The binder covers a patch of a bacterial YokE-like PH domain-containing protein where several strands and their connecting loops present a mix of aromatic, aliphatic and polar side chains. Every structure and outcome here is a computational prediction, and none comes from an assay.

The target sequence: MILDNVNPNDLFPTEKKGPSVLGIIEYQVQGENEFEGAFIATNERLIMNVDMNGQFYYRSISYNEIEKIDYDGQTIMFKFNIGNVPMHDIKSANVEMFVEYVKQHMIV

The starting design, a helical minibinder of 88 residues: GMTERDADLIVLAAERVRGYVGEKGEKLIDEFLEKMEKGGLSLEEKMEIFLEYADEIAEEVEKKNYSIDTVFYWFFMDTIKMLKAEAQ

Each candidate adds mutations to the running best, which is initially this starting design.

Relative to the running best, Y73E is predicted to bind worse. Tyr73, on the binder's fourth helix, rests against the target's Ile82, while the glutamate version cannot be placed reliably. A charged group is likely a poor partner for that hydrocarbon side chain.

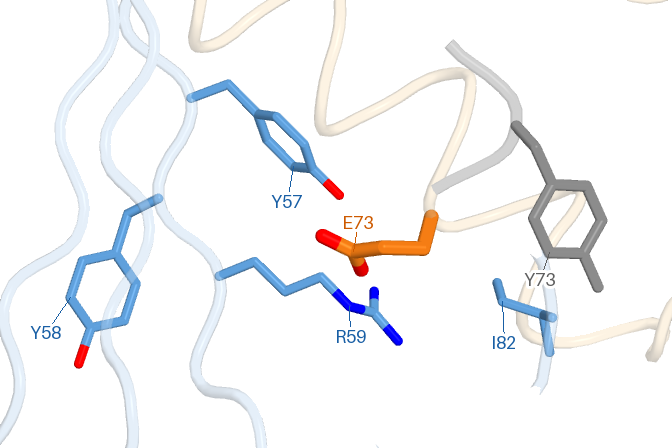
Y73E overlaid on the earlier pose, with the old side chain gray, the new one orange, and target Tyr57, Arg59 and Ile82 blue. Throughout, dashed lines are the polar contacts of just the one model drawn; the discussion ignores those that don't recur across predictions.

With L12M/T70I, binding is expected to stay about level, so neither mutation is kept. Binder position 12 only grazes the target's Asn53 either way. On the fourth helix, Thr70 contacts target Ile82, Gly83 and Val85 and hydrogen bonds to the backbone of Asn84. Isoleucine exchanges that bond for contact with target Phe80, possibly an even trade.

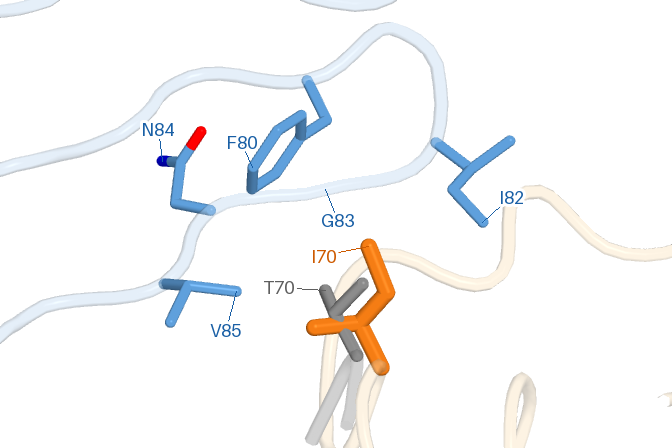
T70I beside target Phe80, Ile82, Gly83, Asn84 and Val85.

W74R produces far looser predicted binding than the running best. The binder's Trp74 lies against target Met48, Tyr57, Arg59, Ile61, Phe80 and Ile82, and its backbone hydrogen bonds to Tyr57. No dependable pose emerges with arginine, which presumably cannot replace the broad ring and would bring a positive charge near Arg59.

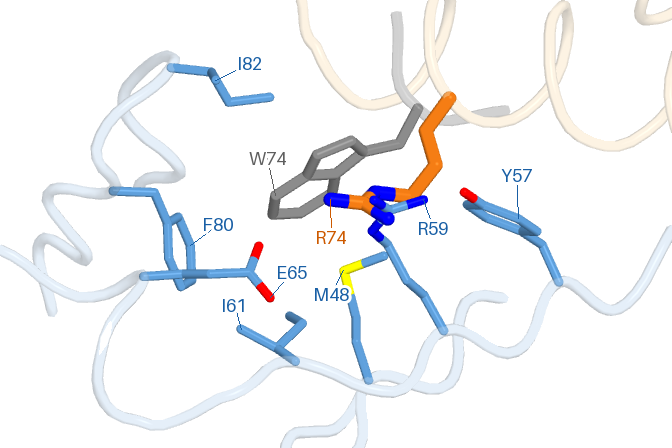
W74R overlaid on the earlier pose, among target Met48, Tyr57, Arg59, Ile61, Phe80 and Ile82.

R16M seems to help predicted binding greatly and becomes the running best. On the first helix, Arg16 leans on the target's Tyr27, whereas methionine meets target Met52, and the binder shifts. Binder Leu12 now reaches target Gln55, and binder Asp69 hydrogen bonds to the backbone of target Gln28. The binder's Arg5 and Asp6 lose their hydrogen bonds to target Gly54 and Gln55, and its Leu9 leaves Met52. A better nonpolar fit may outweigh those losses.

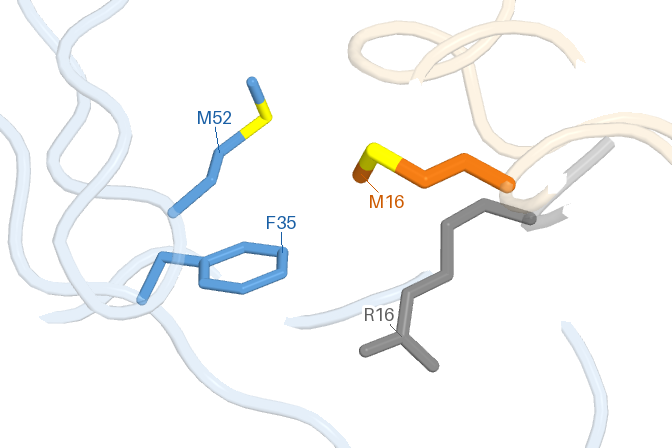
R16M near target Phe35 and Met52, with the old binder overlaid on the new pose.

With L9R in place, the binder is predicted to outperform the running best, and the mutation is kept. Leu9 sits against the target's Gln55, while arginine only brushes Gln55, Phe56 and Tyr57. That explains little, though the benefit could be indirect, since binder Val71 and Phe72 gain contact with target Met52.

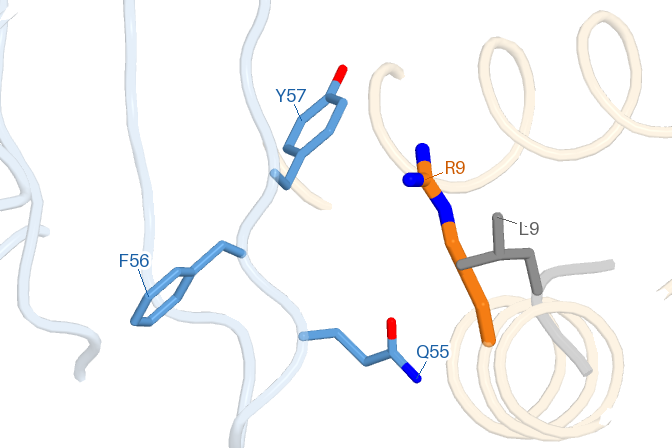
L9R alongside target Gln55, Phe56 and Tyr57.

The D78T candidate is expected to bind far less tightly than the running best. Asp78, on the binder's fourth helix, touches and hydrogen bonds to target Tyr57 and forms a salt bridge with target Arg59. Threonine leaves the pose uncertain, plausibly because a neutral side chain cannot supply that charge pairing.

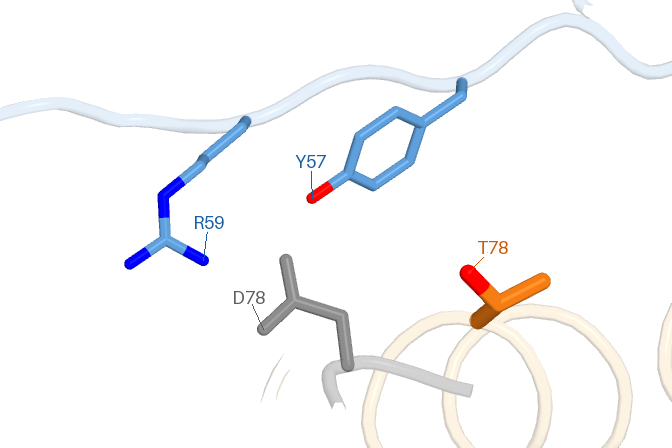
D78T overlaid on the earlier pose, with target Tyr57 and Arg59.

Relative to the running best, F72M is predicted to bind about the same, and it is set aside. The binder's Phe72 contacts target Tyr27, Phe35 and Met52, and methionine retains the first two. A flexible hydrophobic chain apparently does much of the ring's job.

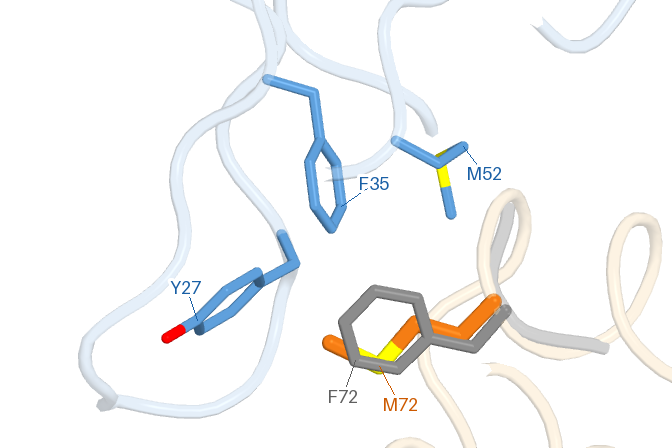
F72M with target Tyr27, Phe35 and Met52.

For F72M/F75Y, binding is again expected to stay roughly level, leaving the running best unchanged. Binder Met72 now contacts only target Tyr27. At binder position 75, tyrosine behaves like phenylalanine, lying against target Met52 and Tyr57 with a backbone hydrogen bond to the latter. The added hydroxyl seems tolerated, although binder Leu12 and Val71 lose touch with target Gln55 and Met52, respectively.

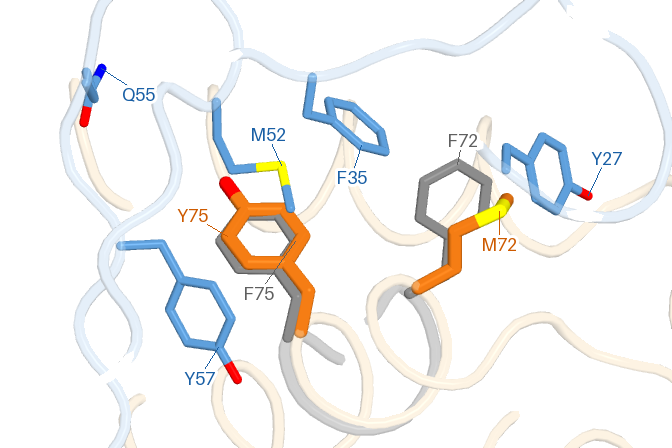
F72M/F75Y among target Tyr27, Phe35, Met52, Gln55 and Tyr57.

I68Y/F75I produces much looser computed binding than the running best. Binder loop position 68 only skims the target with either residue. Ile75 still reaches target Met52 and Tyr57 but loses the backbone hydrogen bond, while binder Met16 and Val71 part from target Phe35 and Met52, respectively. Replacing a flat ring with a branched chain may disturb the helix's fit, but the two mutations are not tested separately.

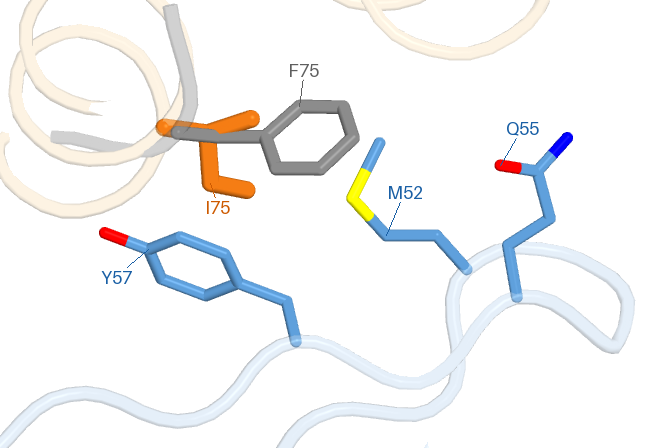
F75I beside target Met52, Gln55 and Tyr57.

T70A seems to hurt predicted binding. Alanine keeps contact with target Ile82 and Gly83, swaps Val85 for Phe80, and bonds to Asn84 backbone to backbone. The binder's Asp69 also loses its hydrogen bond to target Gln28, so the smaller side chain may seat this region less well.

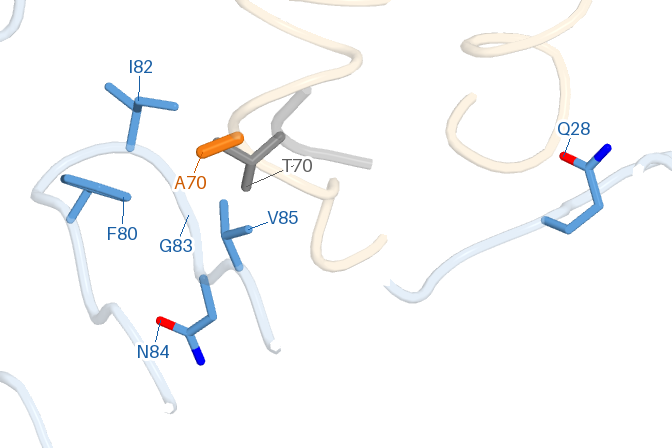
T70A with target Gln28, Phe80, Ile82, Gly83, Asn84 and Val85.

With W74H/F75I in place, the binder is predicted to fall far short of the running best. No trustworthy pose remains to compare with the original rings' contacts around target Met48, Met52 and Tyr57. Histidine is smaller and more polar than tryptophan, and isoleucine has no ring, so either or both could be responsible.

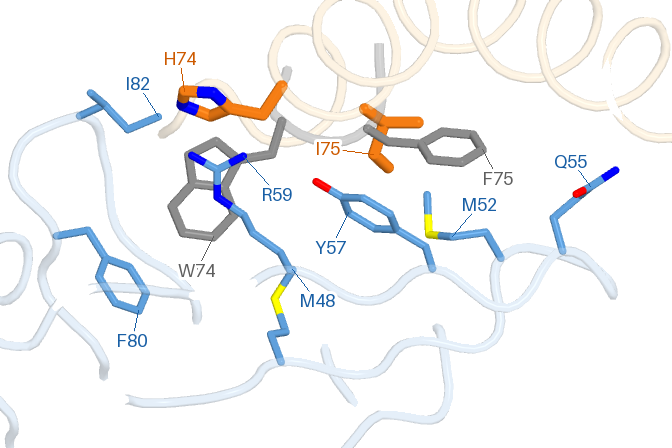
W74H/F75I overlaid on the earlier pose, near target Met48, Met52, Tyr57, Arg59 and Phe80.

The Y73F/F75D candidate is modelled as binding far less tightly than the running best, and its placement is unresolved. Binder position 73, previously against target Ile82, loses only a hydroxyl. The likelier cause, though not isolated here, is aspartate bringing a charge to where Phe75 covered target Met52 and Tyr57.

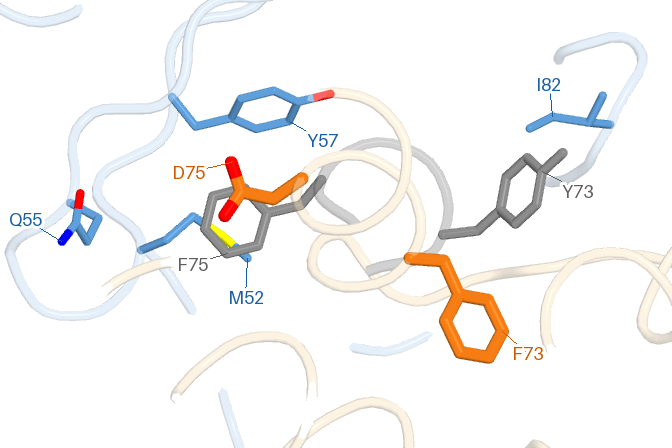
Y73F/F75D overlaid on the earlier pose, with target Met52, Gln55, Tyr57 and Ile82.

Relative to the running best, M16F/D69P is predicted to bind better, and both mutations carry forward. Like methionine, Phe16 contacts target Phe35 and Met52. In the binder's loop, Pro69 gives up aspartate's hydrogen bond to target Gln28 and settles against target Tyr27, which also gains a hydrogen bond from the backbone of binder Val71. The binder's Asn65 and Tyr66 now reach target Ile82. A broader ring and a stiffer loop could each help, so the credit belongs to the pair.

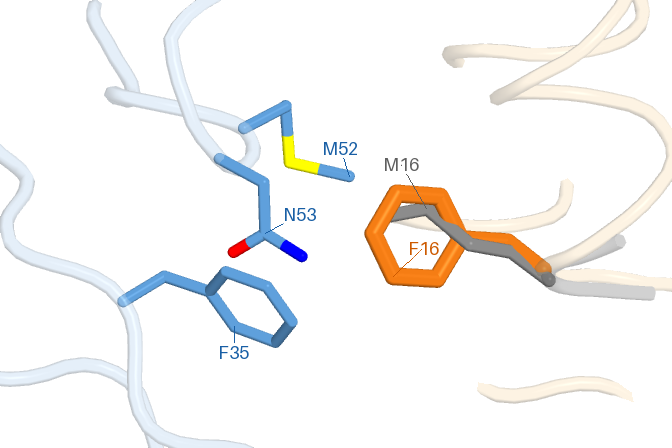
M16F next to target Phe35, Met52 and Asn53.

With Y66W/W74D, binding is expected to drop sharply from the running best. Tyr66, on the binder's third helix, had rested on target Ile82, but this candidate has no reliable pose. Stripping Trp74 from its largely hydrophobic site is the natural suspect given W74R, although the bulkier residue at 66 may contribute.

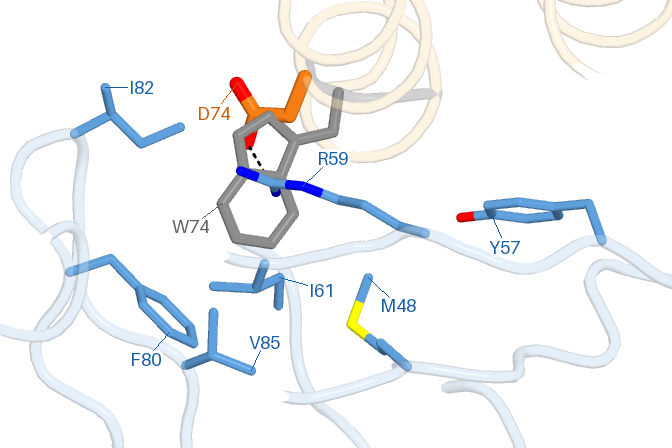
W74D among target Met48, Tyr57, Arg59, Ile61, Phe80 and Ile82.

R5K produces roughly equivalent predicted binding, so the running best stands. Both residues hydrogen bond to target Gln55 through the binder's backbone, which may explain the tolerance. Lysine's added packing against Gln55 brings no clear gain.

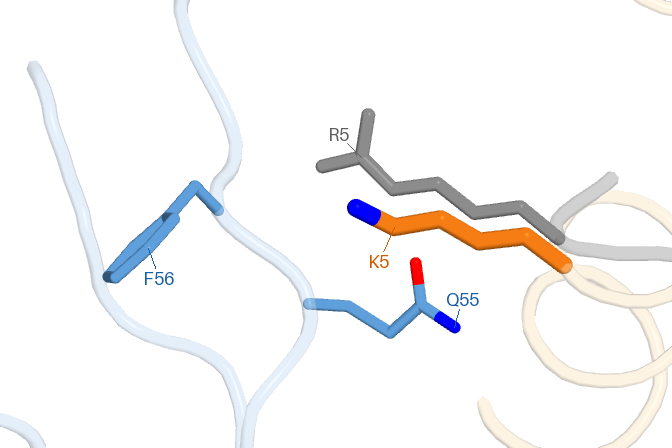
R5K beside target Gln55 and Phe56.

F75G seems to hurt predicted binding severely. Glycine loses target Met52 and scarcely reaches Tyr57, to which the backbones of binder positions 74 and 75 no longer hydrogen bond. Binder Arg5 also loses its bond to target Gln55. A new bond from binder Arg9 to the backbone of target Phe56 apparently cannot make up for the missing ring.

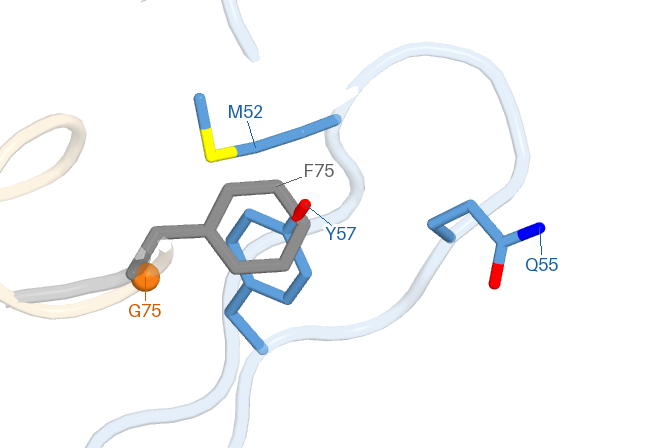
F75G with target Met52, Gln55 and Tyr57.

The best design overall is the M16F/D69P candidate, which differs from the start by L9R/R16F/D69P. It is predicted to bind far better than the start, with a confidently modelled interface.

Its sequence: GMTERDADRIVLAAEFVRGYVGEKGEKLIDEFLEKMEKGGLSLEEKMEIFLEYADEIAEEVEKKNYSIPTVFYWFFMDTIKMLKAEAQ

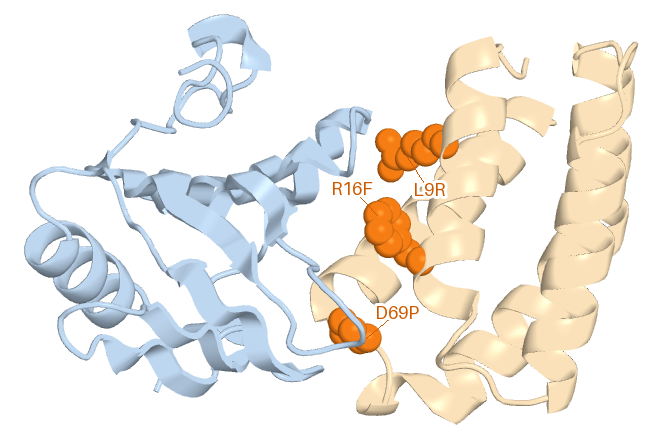
The final complex, with the target pale blue, the binder pale orange and the side chains changed by L9R/R16F/D69P as orange spheres.

The predictions favor a binder anchored by its fourth helix. That means tryptophan at 74 for the target patch around Met48, Ile61 and Phe80, phenylalanine or tyrosine at 75 over target Met52 and Tyr57, and aspartate at 78 facing target Tyr57 and Arg59. Around this core, binder position 73 prefers tyrosine to glutamate, 72 accepts phenylalanine or methionine, and 70 prefers threonine to alanine, with isoleucine apparently tolerated.

Elsewhere on the binder, the predictions favor a hydrophobic residue at 16 facing target Phe35 and Met52, arginine over leucine at 9, and proline at 69 together with Phe16. The mutations to avoid are those that shrink or charge the aromatic side chains at 74 and 75, or remove the negative charge at 78.